Review of nanobody mutations against a BrnT family toxin

Target, a BrnT family toxin: MFEWDEEKNRSNIRKHGVGFQTAIRIFEGAVLSWVDERAAYGETRYHSIGQIEGIVFLAVIHTDRAGRTRIISARPANRRERKRYDEEIRKRTEP

Starting nanobody, numbered sequentially rather than by an antibody scheme: EVQLVESGGGLVQAGGSLRLSCVASGIGANINAMAWYRQPPGNERDWVATIMATIIHYADSVKGRFTVSRDNAKNTLYLQMNSLEPEDTATYYCWDILRGIWGQGTLVTVSS

In silico complex, binder last:
Amino acid sequence: MFEWDEEKNRSNIRKHGVGFQTAIRIFEGAVLSWVDERAAYGETRYHSIGQIEGIVFLAVIHTDRAGRTRIISARPANRRERKRYDEEIRKRTEP
Amino acid sequence: EVQLVESGGGLVQAGGSLRLSCVASGIGANINAMAWYRQPPGNERDWVATIMATIIHYADSVKGRFTVSRDNAKNTLYLQMNSLEPEDTATYYCWDILRGIWGQGTLVTVSS
Repeated sequence: MFEWDEEKNRSNIRKHGVGFQTAIRIFEGAVLSWVDERAAYGETRYHSIGQIEGIVFLAVIHTDRAGRTRIISARPANRRERKRYDEEIRKRTEP
Repeated sequence: EVQLVESGGGLVQAGGSLRLSCVASGIGANINAMAWYRQPPGNERDWVATIMATIIHYADSVKGRFTVSRDNAKNTLYLQMNSLEPEDTATYYCWDILRGIWGQGTLVTVSS
């Protein structure tokens, strides 16, 4: 279950061209996640890298709210993030 | 390096139609994640539409009137604009979402 602030979604679209309704599709496949070190007071935030339809990489910041995943921001994954994703996902599939 | 070149802008009467093109060229060029933005005279750049893989979203102000499509063989993104209104007057830009690269823009003027 996903949720977000619509004002944040509109701002994200204006800034990055990415809507949260599209961004949540990365969770349909393999996702590399870690804790965002810049997390706000008293709230753990996660940084997730995943793919849209196998060809577009996005980086999504999110938090957990009572069993729901709250989307905070989404943008294109940068080269370092994509490389990290490829390396970590390869480890999961090696014999 | 990747370059984006828009074309197809011009003067059109209200109610008319126009098709814009955005050609991506250069090593590694692709159109997998692209957006259209527009900048009305004297205003900030506004989002128009995004195409990401097969997923397309439109701004409410253009939904039902504008259609995005692509031709992967030509590395070309299209914006079909129908039922044009004077408030659609703007310089239209394509934007490569993944690379953060803008085209030079193409001017669309819609007269009453």

All structures and effects on binding described here are computed, so they are plausible estimates rather than measurements.

1. The predicted consequence of M to N at position 52, A to I at position 53 and H to R at position 57 was much weaker binding. In the starting binder's CDR2, M52 lay against target V18, T22, I52, V56 and L58, A53 met target E53 and I55, and H57 hydrogen-bonded to target T22. The variant had no reliable pose. Putting polar asparagine into a largely hydrophobic patch was a likely cause, though no mutation was isolated.

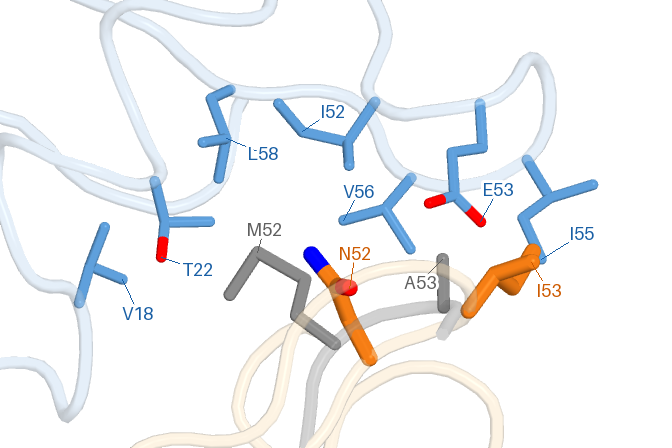
M to N at position 52 and A to I at position 53, overlaid on the incumbent's pose near target V18, I52 and E53, with old side chains gray, new ones orange and target residues blue. The close-ups each come from a single predicted structure, whose polar contacts are dashed; only those that persist from model to model count as bonds in the text.

2. Modelling placed A to Y at position 33 far below the incumbent. This CDR1 alanine had rested against target V56, and with tyrosine no convincing complex formed. The space that held a methyl group probably could not take an aromatic ring.

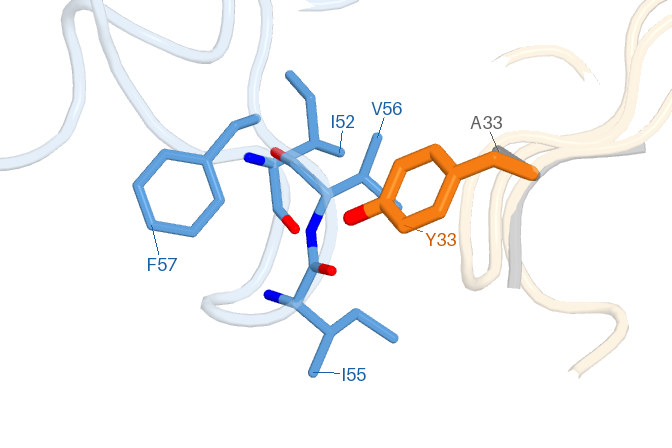
A to Y at position 33, overlaid on the incumbent's pose near target I55 and V56.

3. With M to Y at position 52 and I to L at position 55, predicted binding went down sharply. Binder I55 had leaned on target T22 and R25, beside the patch covered by M52. The variant could not be placed with confidence. Bulky, rigid tyrosine seemed a likelier culprit than the conservative leucine.

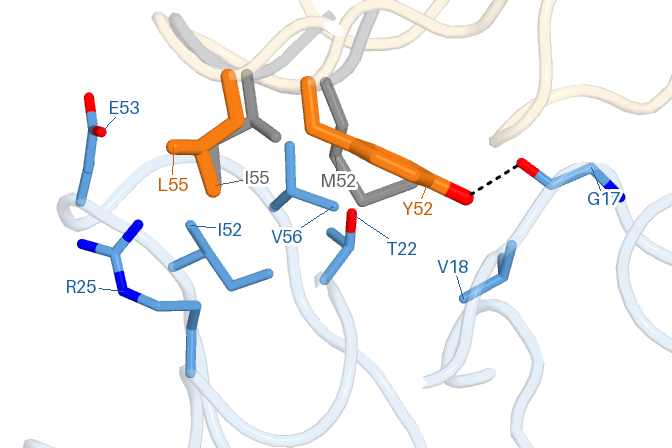
M to Y at position 52 and I to L at position 55, with target V18, T22 and R25.

4. The variant carrying A to S at position 33, T to W at position 54 and L to P at position 98 was predicted to associate far less readily than the incumbent. Binder T54 had held target E53 through backbone and side-chain hydrogen bonds, and L98 in CDR3 had touched target P76. No dependable pose emerged. Losing the threonine hydroxyl, adding polarity beside target V56 or constraining CDR3 with proline could each have contributed.

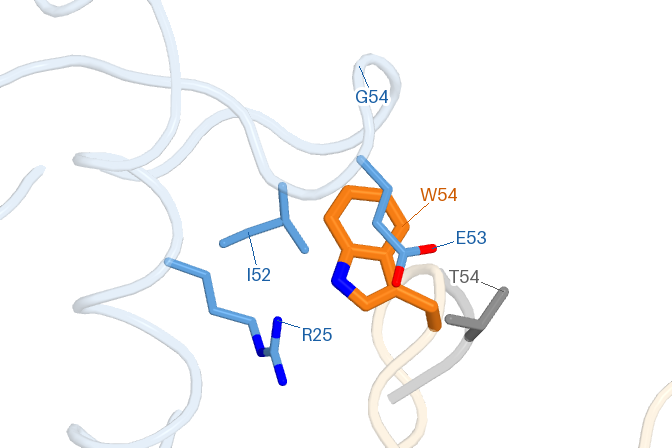
T to W at position 54, overlaid on the incumbent's pose near target R25 and E53.

5. N to H at position 32, T to R at position 54 and I to D at position 97 were evaluated together, and the prediction was strongly unfavorable. Binder N32 had contacted target I55, and I97 had sat against target G17 and P76. The new arrangement was uncertain. Burying a carboxylate in place of isoleucine may have been costly, as may removing the hydroxyl that bonded to target E53.

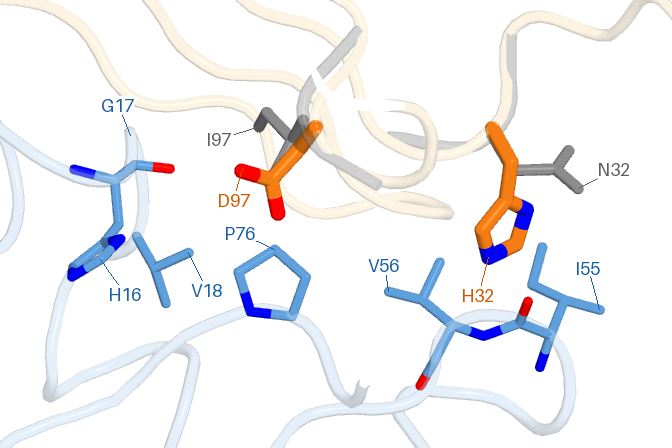
I to D at position 97 and N to H at position 32, overlaid on the incumbent's pose near target G17, I55 and P76.

6. The computed result of L to V at position 98 was roughly preserved binding, and the incumbent stayed. The shorter valine only grazed target P76, which suggested that leucine's closer packing there contributed little.

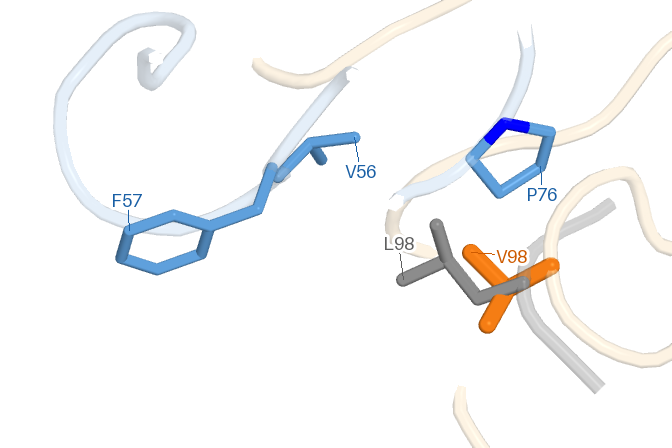
L to V at position 98, with target V56, F57 and P76.

7. The prediction for I to F at position 97 put it far below the incumbent. The ring kept target P76, left G17 and reached target H16, V18, V56 and L58. Meanwhile binder M52 lost target L58, binder A53 lost target I55, and binder L98 lost target P76. Phenylalanine apparently won its extra contacts by displacing its neighbors.

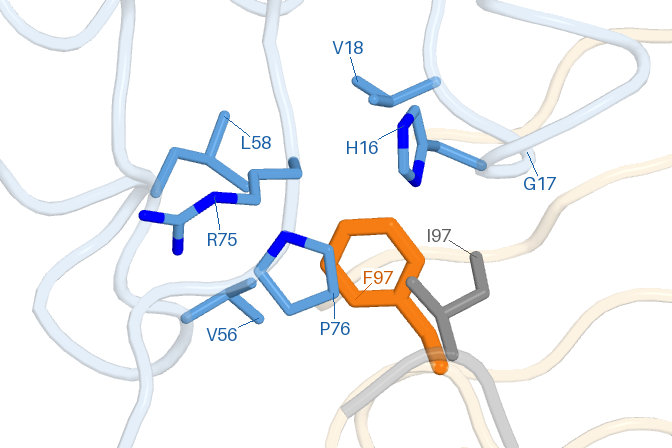
I to F at position 97, with target H16, V18, V56, L58 and P76.

8. When T to V at position 50 and T to R at position 54 were made, expected binding fell steeply. Binder T50 had hydrogen-bonded to the backbone of target G17, and valine has a similar shape but no hydroxyl. Arginine also removed the hydroxyl facing target E53. With no trustworthy pose, the two losses could not be weighed separately.

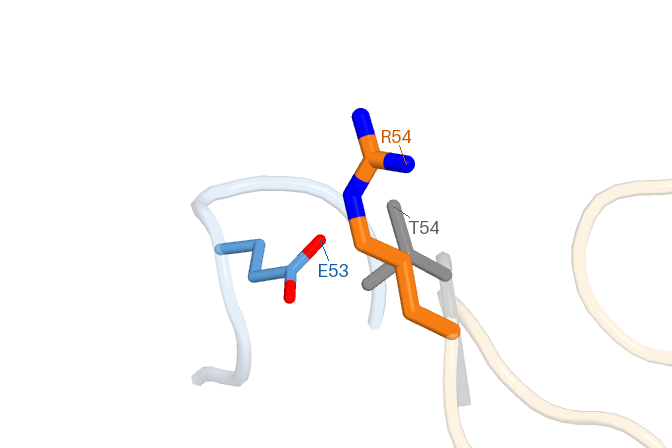
T to R at position 54, with target E53.

9. With M to W at position 52, A to N at position 53 and L to D at position 98, the modelled binder associated much less readily than the incumbent. Three nonpolar side chains, facing target residues that included V18, I55 and P76, became bulkier, polar and charged, respectively. No clear binding mode remained, and crowding by tryptophan was one plausible reason.

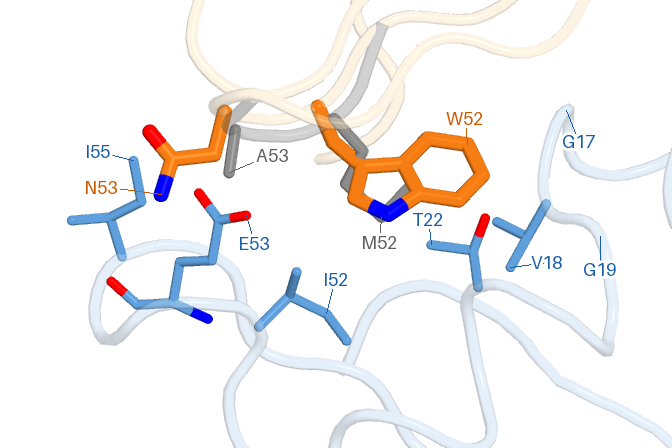
M to W at position 52 and A to N at position 53, overlaid on the incumbent's pose near target V18, T22 and E53.

10. W to T at position 95 was assessed for its effect on binding, and the computed verdict was neutral, so it was not kept. The CDR3 tryptophan had lain against target H16, whereas threonine made no lasting contact. That large ring therefore appeared dispensable at the interface.

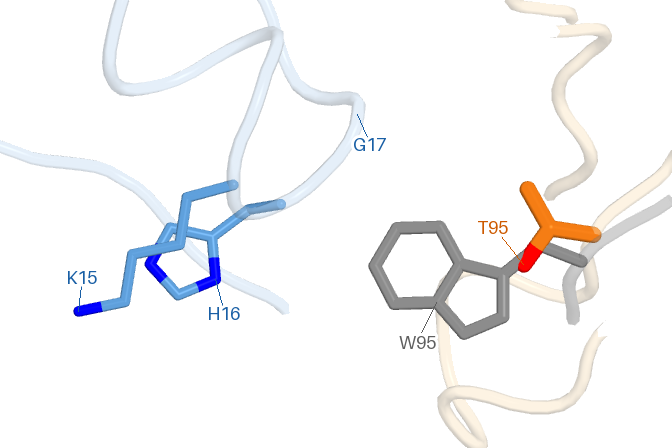
W to T at position 95, with target K15, H16 and G17.

11. The predicted effect of I to L at position 55 and L to K at position 98 was essentially unchanged binding, and neither was adopted. Binder L55 kept target R25 and traded target T22 for target I52. Lysine gave up the packing on target P76 and sat near the like charge of target R82. Either both mutations were tolerated or their effects offset each other.

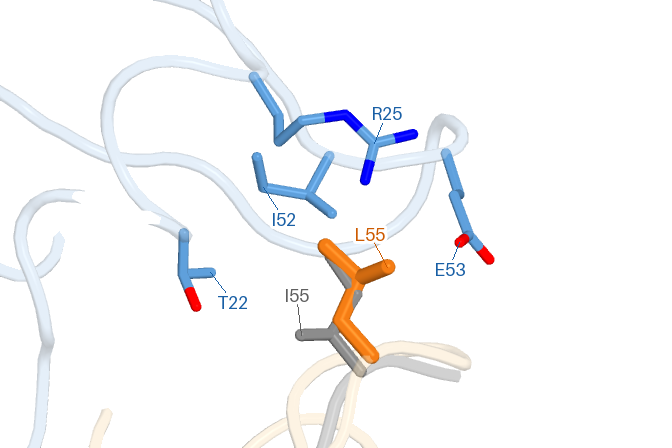
I to L at position 55, with target T22, R25 and I52.

12. Modelling ranked M to I at position 52 above the incumbent, which this variant replaced. Isoleucine retained target V18, T22, I52 and V56 but no longer reached target L58, so the contacts alone did not explain the gain. A shorter, less flexible hydrophobic side chain may have filled the patch while giving up less freedom of motion.

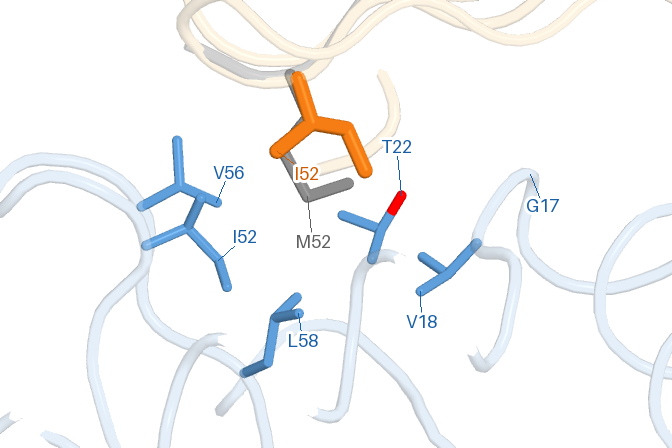
M to I at position 52, with target V18, T22, I52, V56 and L58.

13. On making A to S at position 33, T to V at position 50 and L to I at position 98, predicted binding dropped far below that of the new incumbent. No pose was credible. Serine brought a hydroxyl to hydrophobic target V56, while valine removed one from beside the backbone of target G17. Both had appeared in earlier losing variants, but neither was tested alone.

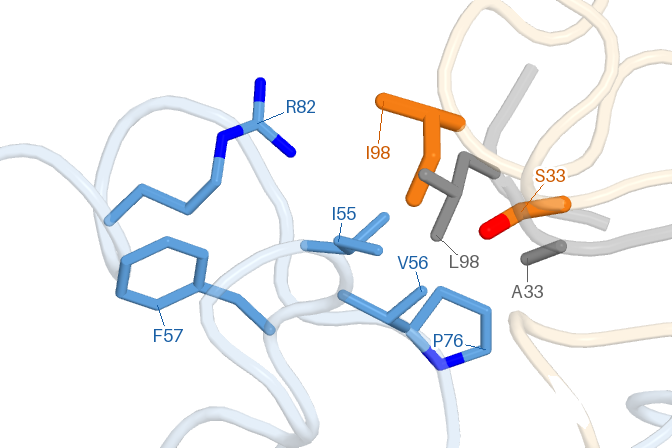
L to I at position 98 and A to S at position 33, with target V56 and P76.

14. The variant with T to N at position 54 and I to A at position 97 was expected to engage the target far less readily than the incumbent. Its placement was unresolved. Alanine probably left a gap by target G17 and P76, and asparagine may not have reproduced threonine's hydrogen-bond geometry with target E53.

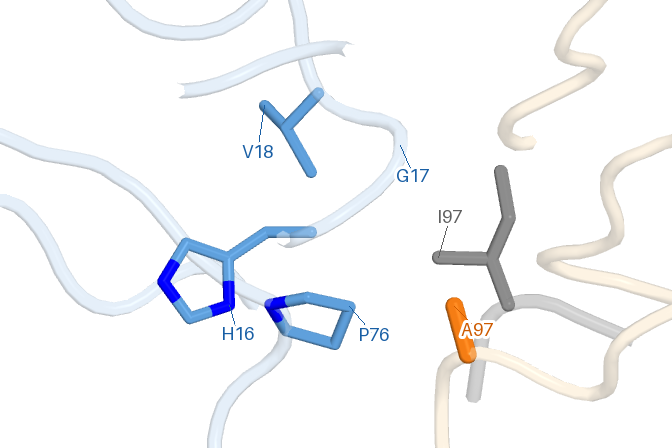
I to A at position 97, with target G17 and P76.

15. T to L at position 50 and I to L at position 97 were examined as a pair, and the predicted effect was highly unfavorable. Binder L50 touched target G17 without the hydrogen bond, and L97 kept only target P76. Binder I52 lost target V18 and T22, and binder T54 lost its backbone bond to target E53, although binder I55 gained contact with that glutamate. The disturbance seemed to have spread along CDR2.

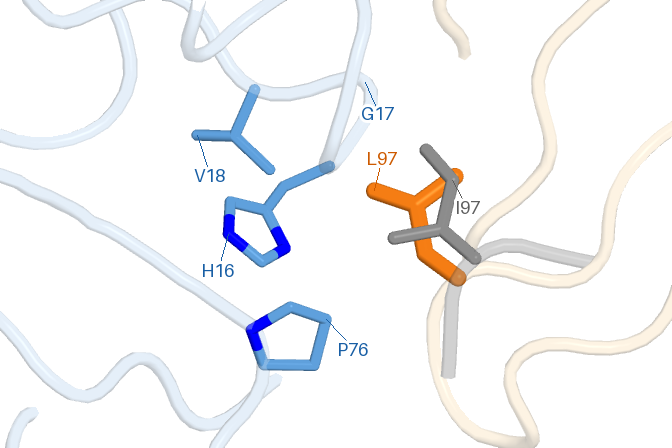
I to L at position 97, with target G17, V18 and P76.

16. The modelled consequence of N to D at position 32, I to L at position 52 and W to Y at position 95 was about the same binding, and the incumbent stood. Binder D32 still met target I55, and Y95 only brushed target H16, as W95 did in the incumbent. Binder L52 held target V18 and T22 but lost target I52 and V56. A second aliphatic residue thus looked acceptable there, at least in this combination.

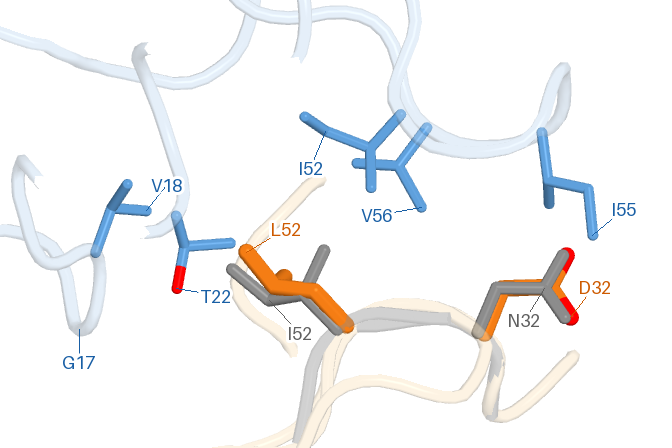
I to L at position 52 and N to D at position 32, with target V18, T22 and I55.

17. Prediction placed A to V at position 53, T to S at position 54 and I to L at position 55 above the incumbent, and all three were carried forward. Valine added target V56 to its contacts with target E53 and I55. Serine kept both hydrogen bonds to target E53 without threonine's packing, and leucine again exchanged target T22 for target I52. Binder Y37 lost its bond to the backbone of target R14, and binder I52 lost target V18. Better hydrophobic coverage of the target's strands may have outweighed these losses, but no single mutation could be credited.

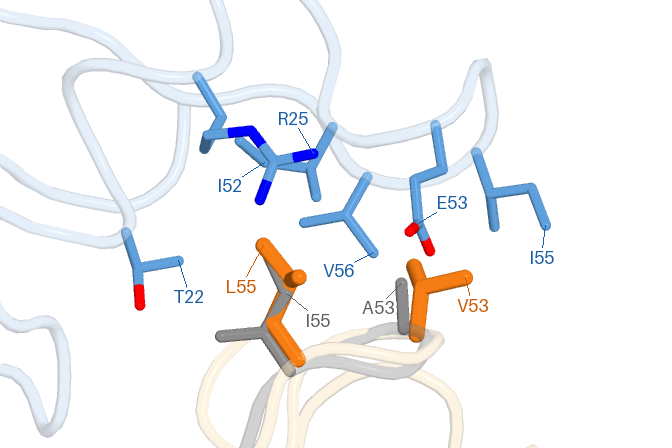
A to V at position 53 and I to L at position 55, with target R25, I52, E53 and V56.

18. With H to E at position 57 and G to K at position 100, predicted binding went up, and this variant became the incumbent. Glutamate kept the hydrogen bond to target T22 but shed histidine's packing against target Q21 and T22. Binder I52 regained target V18, and binder L55 picked up target T22. Position 100 in CDR3 had no persistent contact before or after. CDR2 may have seated more closely, though which mutation mattered remained unknown.

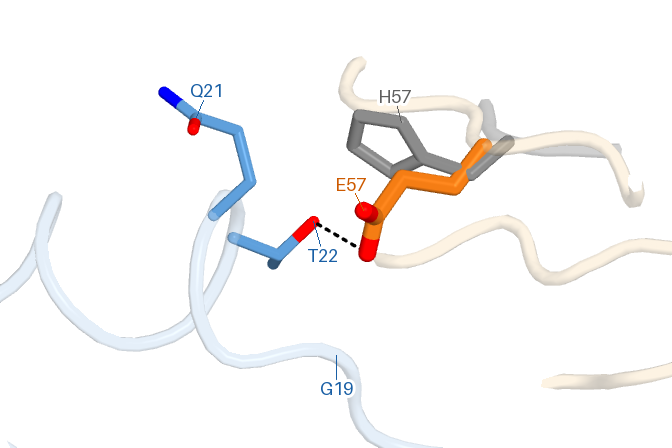
H to E at position 57, with target G19, Q21 and T22.

19. The variant bearing L to V at position 55 and I to R at position 97 was computed to associate much less readily than the incumbent and was dropped. It yielded no reliable complex. Valine may have been too short to span target T22, R25 and I52, while long, charged arginine probably suited the snug site by target G17 and P76 poorly.

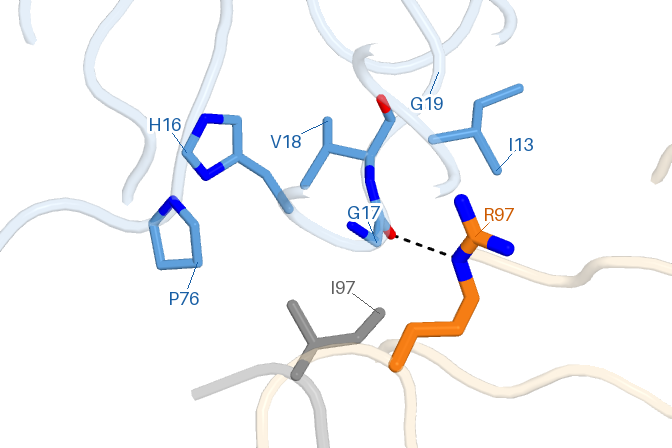
I to R at position 97, with target H16, G17 and P76.

The best design was variant 18, predicted to bind far better than the start. It carried the new residues I52, V53, S54, L55, E57 and K100.

Final sequence: EVQLVESGGGLVQAGGSLRLSCVASGIGANINAMAWYRQPPGNERDWVATIIVSLIEYADSVKGRFTVSRDNAKNTLYLQMNSLEPEDTATYYCWDILRKIWGQGTLVTVSS

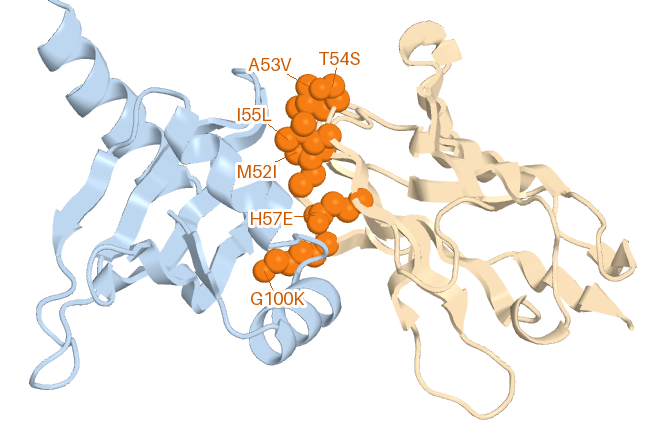
The final complex, with the target pale blue, the binder pale orange and side chains that differ from the start as orange spheres.

The predictions favored an interface built around CDR2, with medium-sized aliphatic side chains on the target's hydrophobic patch. Binder I52, the only gain isolated as a single mutation, covered target V18, T22, I52 and V56, with binder V53 and L55 alongside. Hydrogen bonds surrounded this core: binder T50 to the backbone of target G17, binder S54 to target E53, and binder E57 to target T22. Small hydroxyl side chains were preferred at positions 50 and 54, although these were only changed alongside other positions. Framework Y37 bonded to the backbone of target I13 and G17, and framework W47 rested on target I13; neither was varied.

The predictions also favored keeping binder A33 and I97, since every variant that altered either fared far worse. Positions 32, 95 and 98 accepted some substitutions. Aromatic rings at positions 33 and 97 were the clearest things to avoid, followed, on evidence from combined mutations only, by aromatic or polar residues at position 52, charge at position 97 and loss of the hydroxyl at position 50 or 54.